Designing a nanobody against a Rhizobiaceae DUF6894 protein

A phenylalanine on a strand of the target, a DUF6894 domain-containing protein from Rhizobiaceae, marks a hydrophobic patch within a site rich in acidic residues. All structures and binding effects described here are computed predictions rather than measurements.

Target sequence: MTRYFFHICSRAERIEDREGADFNTLNAALDDARLAAREILAEDVRKGQVDETRMFEIVDESGRLVARMPFSDAIN

Starting nanobody: QVQLVESGGALVQPGGSLRLSCAASGFTSRPVFMRWYRQAPGKEREWVAGMMASSSSKSYEDSVKGRFTISRDDARNTVYLQMNSLKPEDTAVYYCNVLRSEEYWGQGTQVTVSS

Numbering is sequential along each chain, with no antibody scheme. That phenylalanine, target Phe6, initially meets binder Phe33 in CDR1 and Met52 in CDR2, two of the three binding loops. CDR1 also lies along the target helix bearing Glu39, Glu43 and Arg46, while CDR3 reaches target Ile15, Asp17 and Ile40. Each variant is made from, and compared with, the best design so far.

Q: What do Phe27His in CDR1 and Met52Ala in CDR2 do to the starting design?

A: They are predicted to impair binding. Binder Met52 lay against target Phe6, Ala21, Phe23, Asp32 and Ala33, whereas alanine only grazes three of them. Binder His27 gives up phenylalanine's contact with target Glu43, and neighbouring Thr28 loses its hydrogen bonds there. An underfilled hydrophobic patch is a plausible cause, though either mutation could contribute.

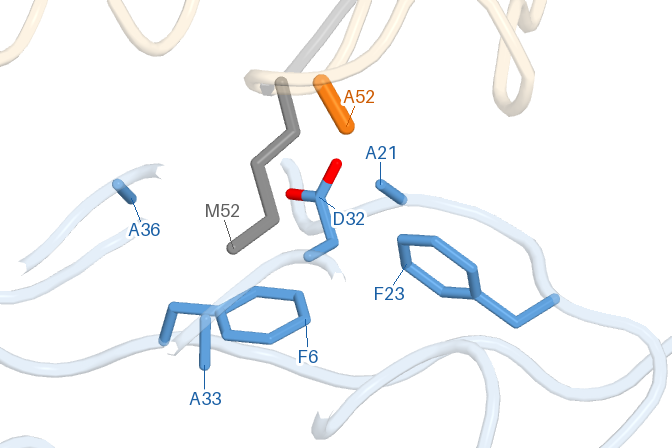
Met52Ala near target Phe6, Phe23 and Asp32, with the old side chain gray, the new one orange and target residues blue. These views use one predicted model apiece and draw its polar contacts as dashes; the text counts only contacts that most of the models share.

Q: How do Arg35Gln in CDR1 and Ser57Arg in CDR2 fare?

A: The pair is expected to reduce affinity sharply. Binder Arg35 had a salt bridge to target Asp17, and Ser57 rested against target Phe23. The variant cannot be placed reliably, so lost charge pairing and crowding by the new arginine are only possibilities.

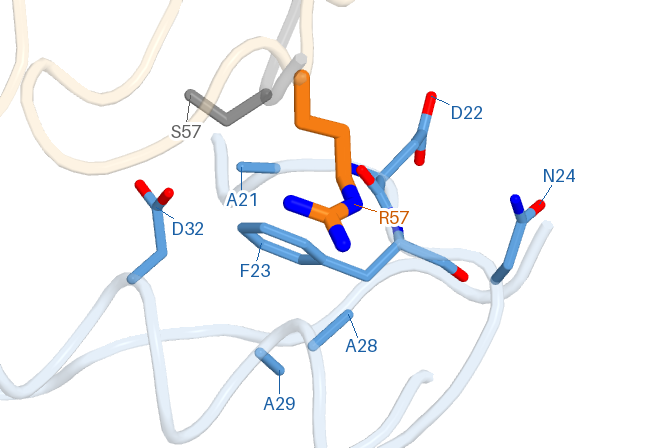
Ser57Arg, laid onto the earlier pose, near target Asp22, Phe23 and Asp32.

Q: What follows from Ser57Gly in CDR2 with Glu102Arg in CDR3?

A: This variant is predicted to improve binding and becomes the best design so far. Binder Gly57 only brushes target Phe23, but adjacent Lys58 gains a backbone-to-backbone hydrogen bond with target Asp22. Glycine may let the chains approach more closely. Binder Arg102 loses glutamate's faint contact with target Ile15, though its charge could suit the acidic site. Several CDR1 hydrogen bonds to target Glu43 disappear.

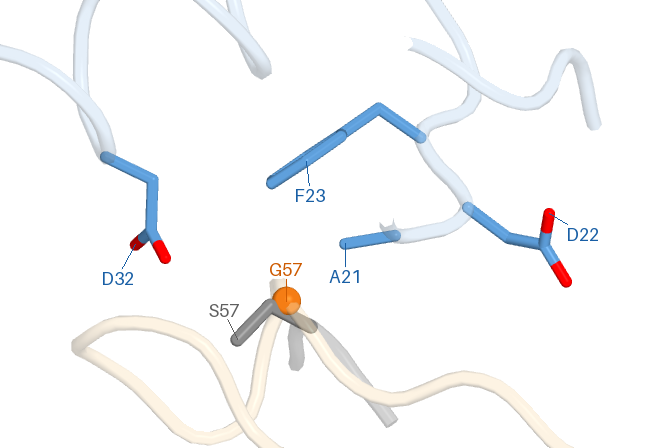
Ser57Gly beside target Ala21, Asp22, Phe23 and Asp32.

Q: What happens with Ser29Ile in CDR1 and Gly57Ala in CDR2?

A: They are predicted to impair binding severely. Binder Ser29 had hydrogen-bonded to the backbone of target Glu39, which isoleucine's side chain cannot do, and alanine adds bulk near target Phe23. No dependable pose emerges to support either explanation.

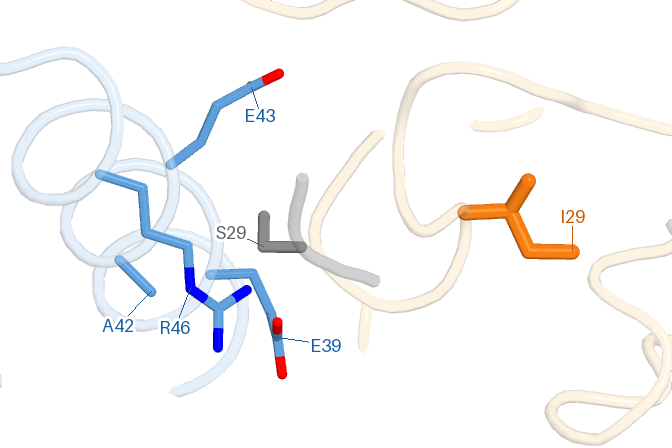
Ser29Ile, laid onto the earlier pose, near target Glu39, Ala42 and Glu43.

Q: What is the effect of Phe27Asn and Val32Trp, both in CDR1?

A: A large reduction in affinity is expected. Binder Trp32 keeps valine's contacts with target Ala36 and Ile40 but trades Glu39 for Ile8 and Phe56. Binder Asn27 makes no lasting contact, Thr28 leaves target Arg46, and Ser29 loses its hydrogen bond. The bulky indole may push the loop off the helix.

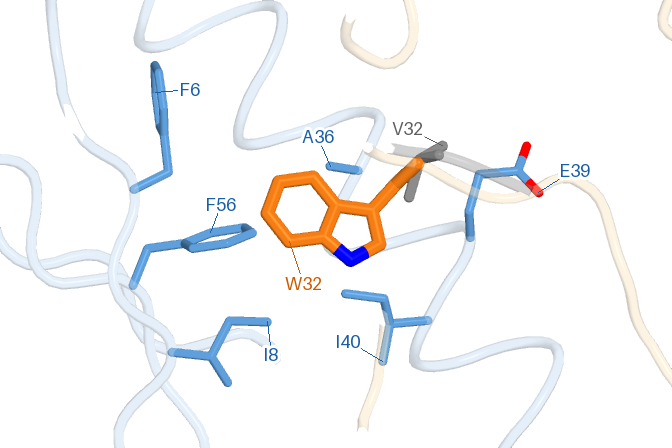
Val32Trp among target Ile8, Ala36, Ile40 and Phe56.

Q: How does Ser29Asp in CDR1 combine with Ser54Ala in CDR2?

A: The combination is predicted to impair binding greatly. Binder Asp29 gains a salt bridge to target Arg46 but puts negative charge beside target Glu39, serine's former partner. Binder Ala54 keeps the backbone hydrogen bond to target Asp32 and loses the side-chain one. Repulsion and the missing hydroxyl may outweigh the new bridge.

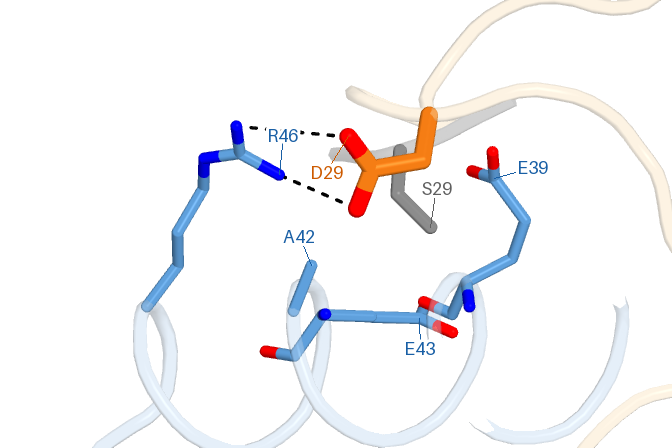
Ser29Asp near target Glu39, Glu43 and Arg46.

Q: What about Ser29Tyr in CDR1 with Arg100Val in CDR3?

A: These mutations are expected to reduce affinity substantially. Binder Tyr29 holds none of serine's helix contacts, and Thr28 parts from target Arg46. Binder Val100 touches target Glu43 but lacks arginine's salt bridge to it and its contact with target Ile40. Both loops appear to lose purchase on the helix.

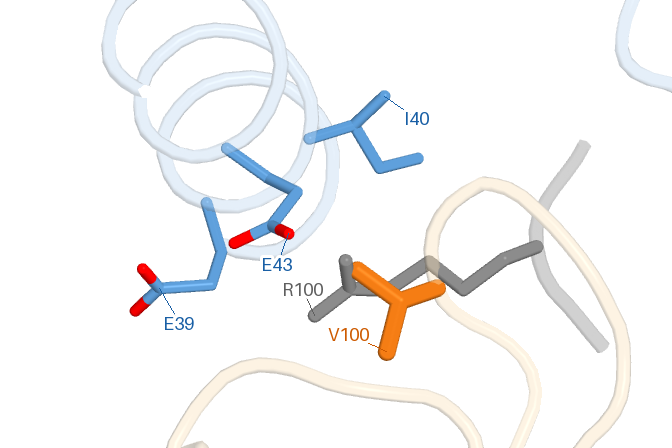
Arg100Val beside target Glu39, Ile40 and Glu43.

Q: What do Ser29Met in CDR1 and Ala53Val in CDR2 bring?

A: They are predicted to impair binding markedly. Binder Met29 lies against target Ala42 and Glu43 without serine's bond to Glu39. Binder Val53 still meets target Leu35 and Ala36 but loses the backbone hydrogen bond to Asp32. Binder Thr28 and Arg30 lose backbone bonds too, suggesting that the larger side chains hold the loops away.

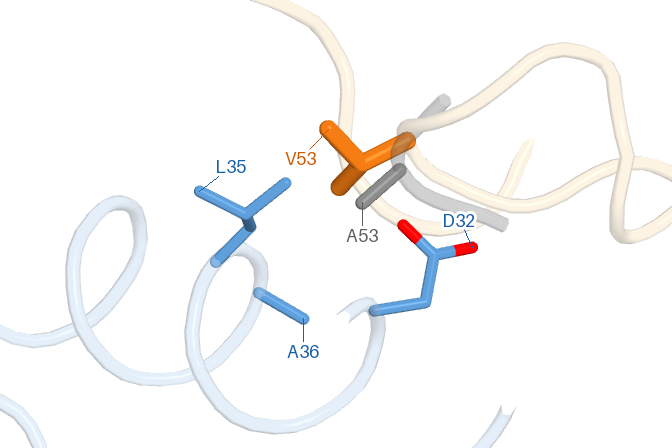
Ala53Val beside target Asp32, Leu35 and Ala36.

Q: How does the design respond to Phe27His and Phe33Tyr in CDR1?

A: Affinity is expected to be much reduced. Binder Tyr33 hydrogen-bonds to the backbone of target Phe6 and exchanges target Phe56 for Ile8. Binder position 27 stays marginal, while Thr28 leaves target Arg46 and Ser29 bonds to that arginine instead of target Glu39. Accommodating the hydroxyl may disturb the loop.

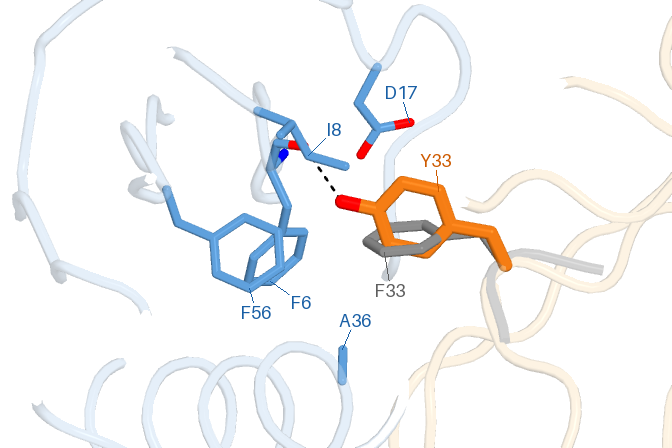
Phe33Tyr among target Phe6, Ile8, Asp17 and Phe56.

Q: What results from Ser29Asn in CDR1 and Ala53Arg in CDR2?

A: The variant is predicted to impair binding severely. Binder Ser29 had fitted against target Glu39 and Glu43, and Ala53 against target Asp32, Leu35 and Ala36. Larger residues may not fit, but without a trustworthy pose this remains conjecture.

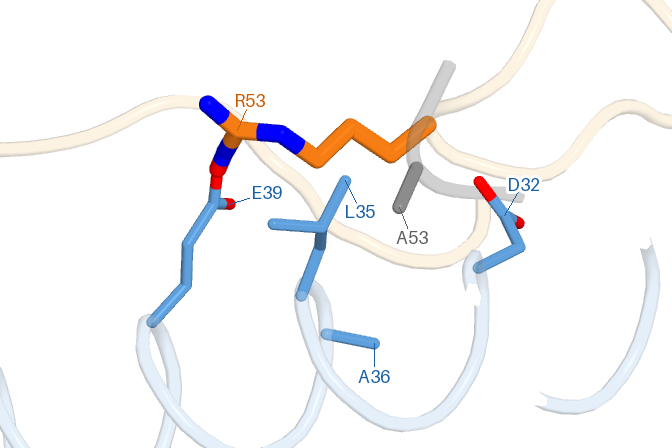
Ala53Arg near target Asp32, Leu35, Ala36 and Glu39.

Q: How do Ser55Pro in CDR2 and Arg100Ser in CDR3 fare?

A: They are expected to reduce affinity. Binder position 55 has no stable contact before or after. Binder Ser100 merely skims target Ile40 and Glu43, where arginine supplied packing and a salt bridge, and Arg30 loses its bridge to target Glu39. Weaker charge pairing with the acidic helix is a likely contributor.

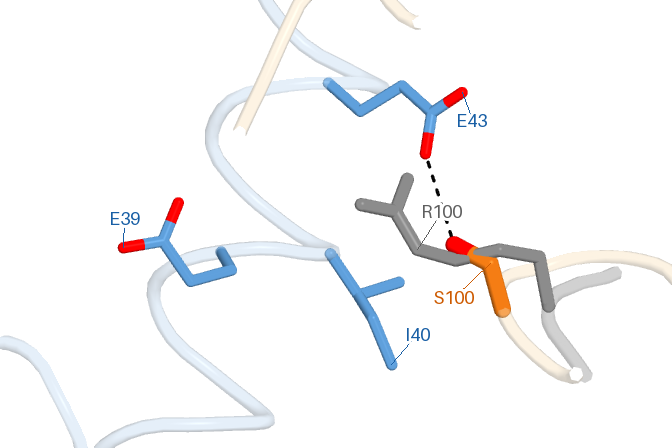
Arg100Ser near target Glu39, Ile40 and Glu43.

Q: What happens when Ser29Thr accompanies Phe33Tyr in CDR1?

A: This pair is predicted to impair binding greatly. Binder Thr29 keeps serine's bond to target Glu39 and adds bonds to Glu43, while Tyr33 bonds to target Asp17 and the Phe6 backbone but leaves Phe56. Meanwhile, binder Met52 loses target Phe23 and Ala33, and Lys58 loses its bond to target Asp22. The gains in CDR1 may come at CDR2's expense.

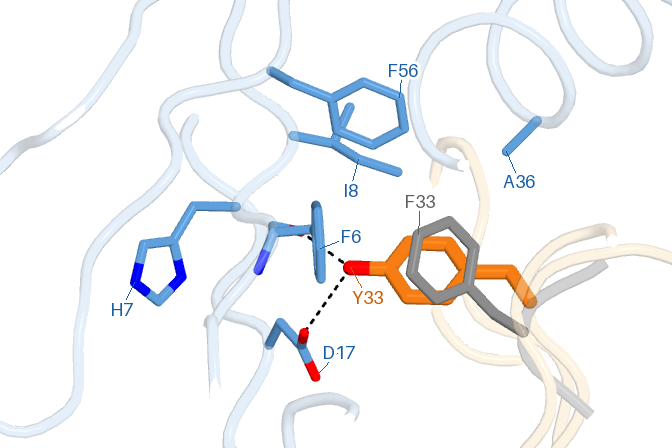
Phe33Tyr near target Phe6, Ile8, Asp17 and Phe56.

Q: What is the effect of Met52Phe and Lys58Thr, both in CDR2?

A: They are expected to enhance affinity, and both are carried forward. Compared with methionine, binder Phe52 gives up target Ala21 but adds Ala36 and Phe56, retaining Phe6, Phe23, Asp32 and Ala33. Binder Thr58 preserves the backbone bond to target Asp22, and Phe33 gains target Ile8 and Asp17. An aromatic ring plausibly suits a patch containing three phenylalanines, although neither mutation is tested alone.

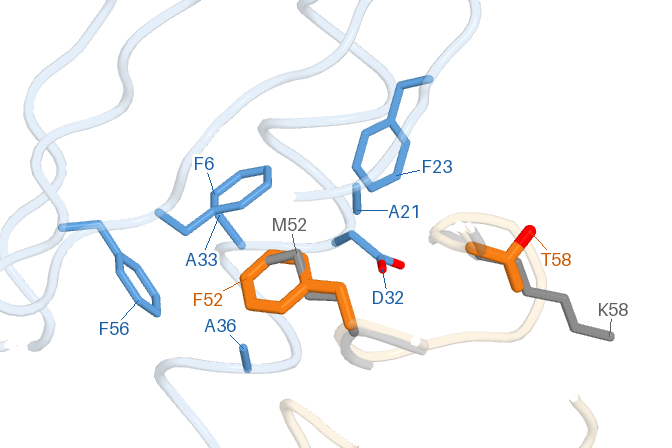
Met52Phe and Lys58Thr with target Phe6, Phe23, Ala36 and Phe56.

Q: What do Ser101Gly and Glu103Tyr in CDR3 do?

A: They are predicted to impair binding sharply. Binder Glu103 had a salt bridge to target Arg18, which tyrosine replaces with packing against target Ile15. Binder position 101 remains peripheral, and Ser29 loses its packing against target Glu39. The missing bridge or a more flexible loop could be responsible.

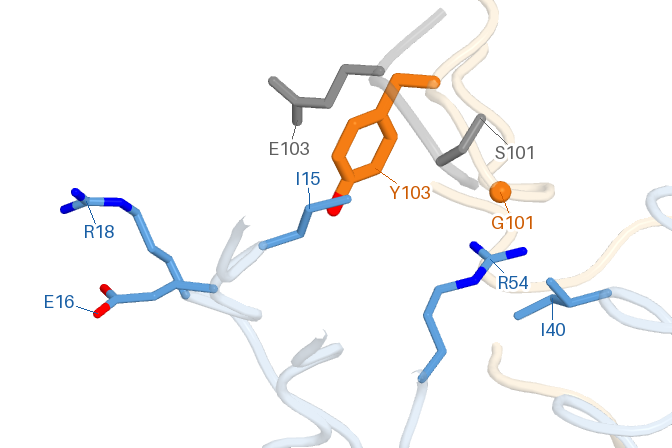
Glu103Tyr and Ser101Gly near target Ile15, Arg18 and Arg54.

Q: What follows from Phe52His and Gly57Phe in CDR2?

A: These mutations are expected to reduce affinity greatly. Binder His52 hydrogen-bonds to target Asp32 but abandons Phe23, Ala33, Ala36 and Phe56. Binder Phe57 presses against target Phe23 and Ala28, where glycine took little room, and the pose shifts. Polarity in the hydrophobic patch and bulk beside it may both be costly.

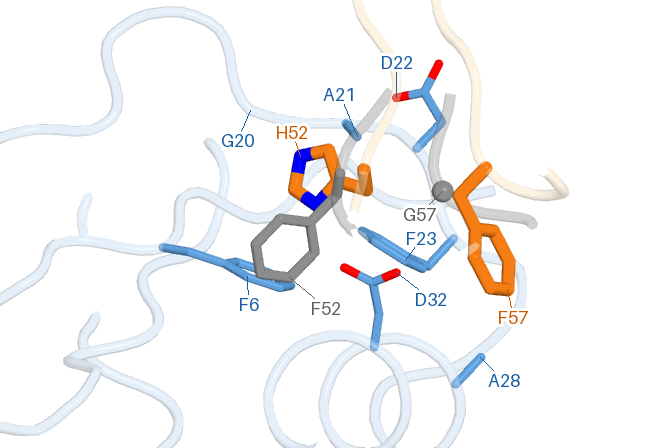
Phe52His and Gly57Phe among target Phe6, Phe23, Ala28 and Asp32.

Q: How do Ser54Thr and Ser59Ala in CDR2 fare?

A: They are predicted to improve binding, and both are kept. Binder Thr54 retains both hydrogen bonds to target Asp32 and adds packing there. Binder Ala59 loses serine's bond to the target Gly20 backbone but keeps target Ala21 and gains Arg3. Binder Ala53 leaves target Leu35. The added packing seems to outweigh these losses.

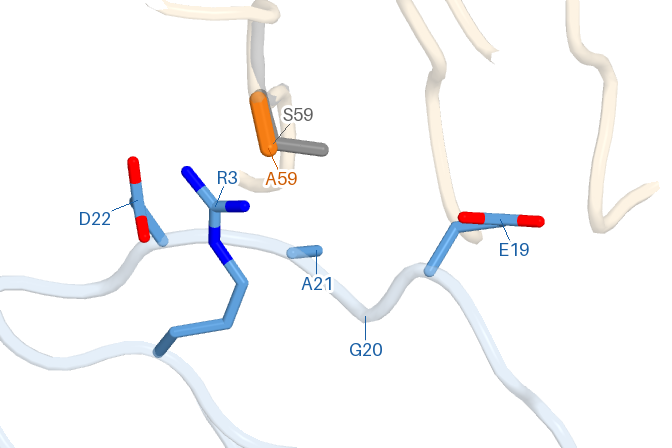
Ser59Ala beside target Arg3, Gly20 and Ala21.

Q: What about Gly26Ala and Arg30Tyr in CDR1?

A: A steep reduction in affinity is expected. Binder position 26 has no persistent contact either way. Binder Tyr30 still rests on target Glu39 but loses arginine's backbone hydrogen bond, and Ser29 also lets go of that glutamate. Lost positive charge or an altered loop shape may explain this.

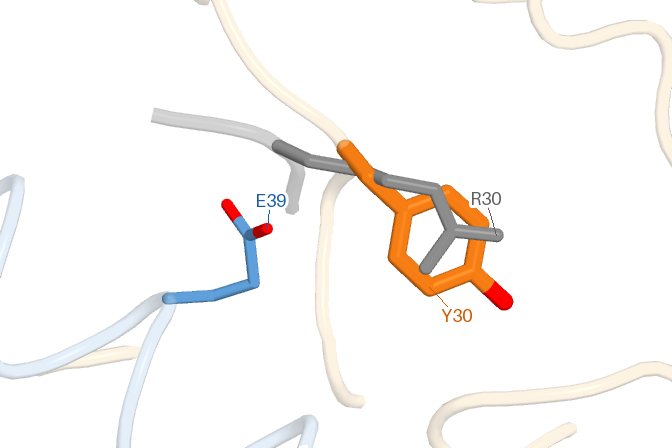
Arg30Tyr beside target Glu39.

Q: What results from Ser29Ala and Arg30Gly in CDR1?

A: They are predicted to impair binding substantially. Both original residues touched and hydrogen-bonded to target Glu39, and neither replacement keeps a stable contact. Binder Arg35 gains packing against target Glu19, apparently too little to compensate.

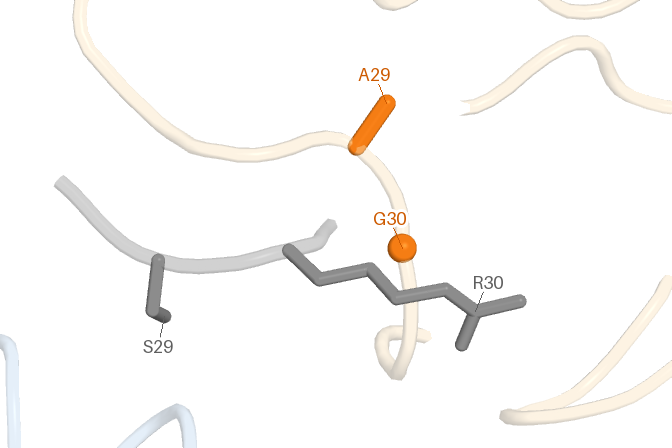
Ser29Ala and Arg30Gly, with the old binder laid onto the new pose and no target residues drawn.

The best design overall carries Met52Phe, Ser54Thr, Ser57Gly, Lys58Thr, Ser59Ala and Glu102Arg. Together they are predicted to improve binding greatly over the start, with a confidently modelled interface.

Final sequence: QVQLVESGGALVQPGGSLRLSCAASGFTSRPVFMRWYRQAPGKEREWVAGMFATSSGTAYEDSVKGRFTISRDDARNTVYLQMNSLKPEDTAVYYCNVLRSREYWGQGTQVTVSS

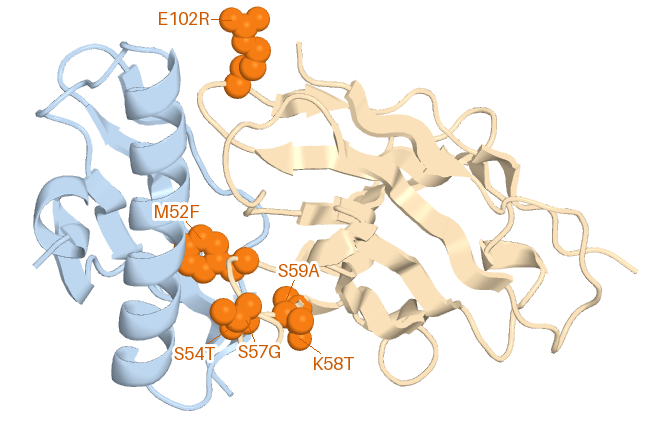
The final complex, with the target pale blue, the binder pale orange and side chains that differ from the start as orange spheres.

The predictions favor a binder that covers the patch around target Phe6, Phe23 and Phe56 with nonpolar rings at binder positions 33 and 52, flanked by compact Val32 and Ala53. In CDR2 they also favor a hydroxyl-bearing threonine at 54 for target Asp32, glycine at 57, a backbone bond from 58 to target Asp22, and alanine at 59.

Around that core, the favored design keeps binder Ser29 and Arg30 against target Glu39, Tyr37 against target Glu19, and salt bridges from binder Arg35 and Arg100 to target Asp17 and Glu43, respectively. The predictions argue against replacing binder Ser29, enlarging positions 32, 53 or 57, putting polar rings at 33 or 52, or removing charged partners, including binder Glu103. Because every mutation comes paired with another, these preferences for individual positions remain inferences.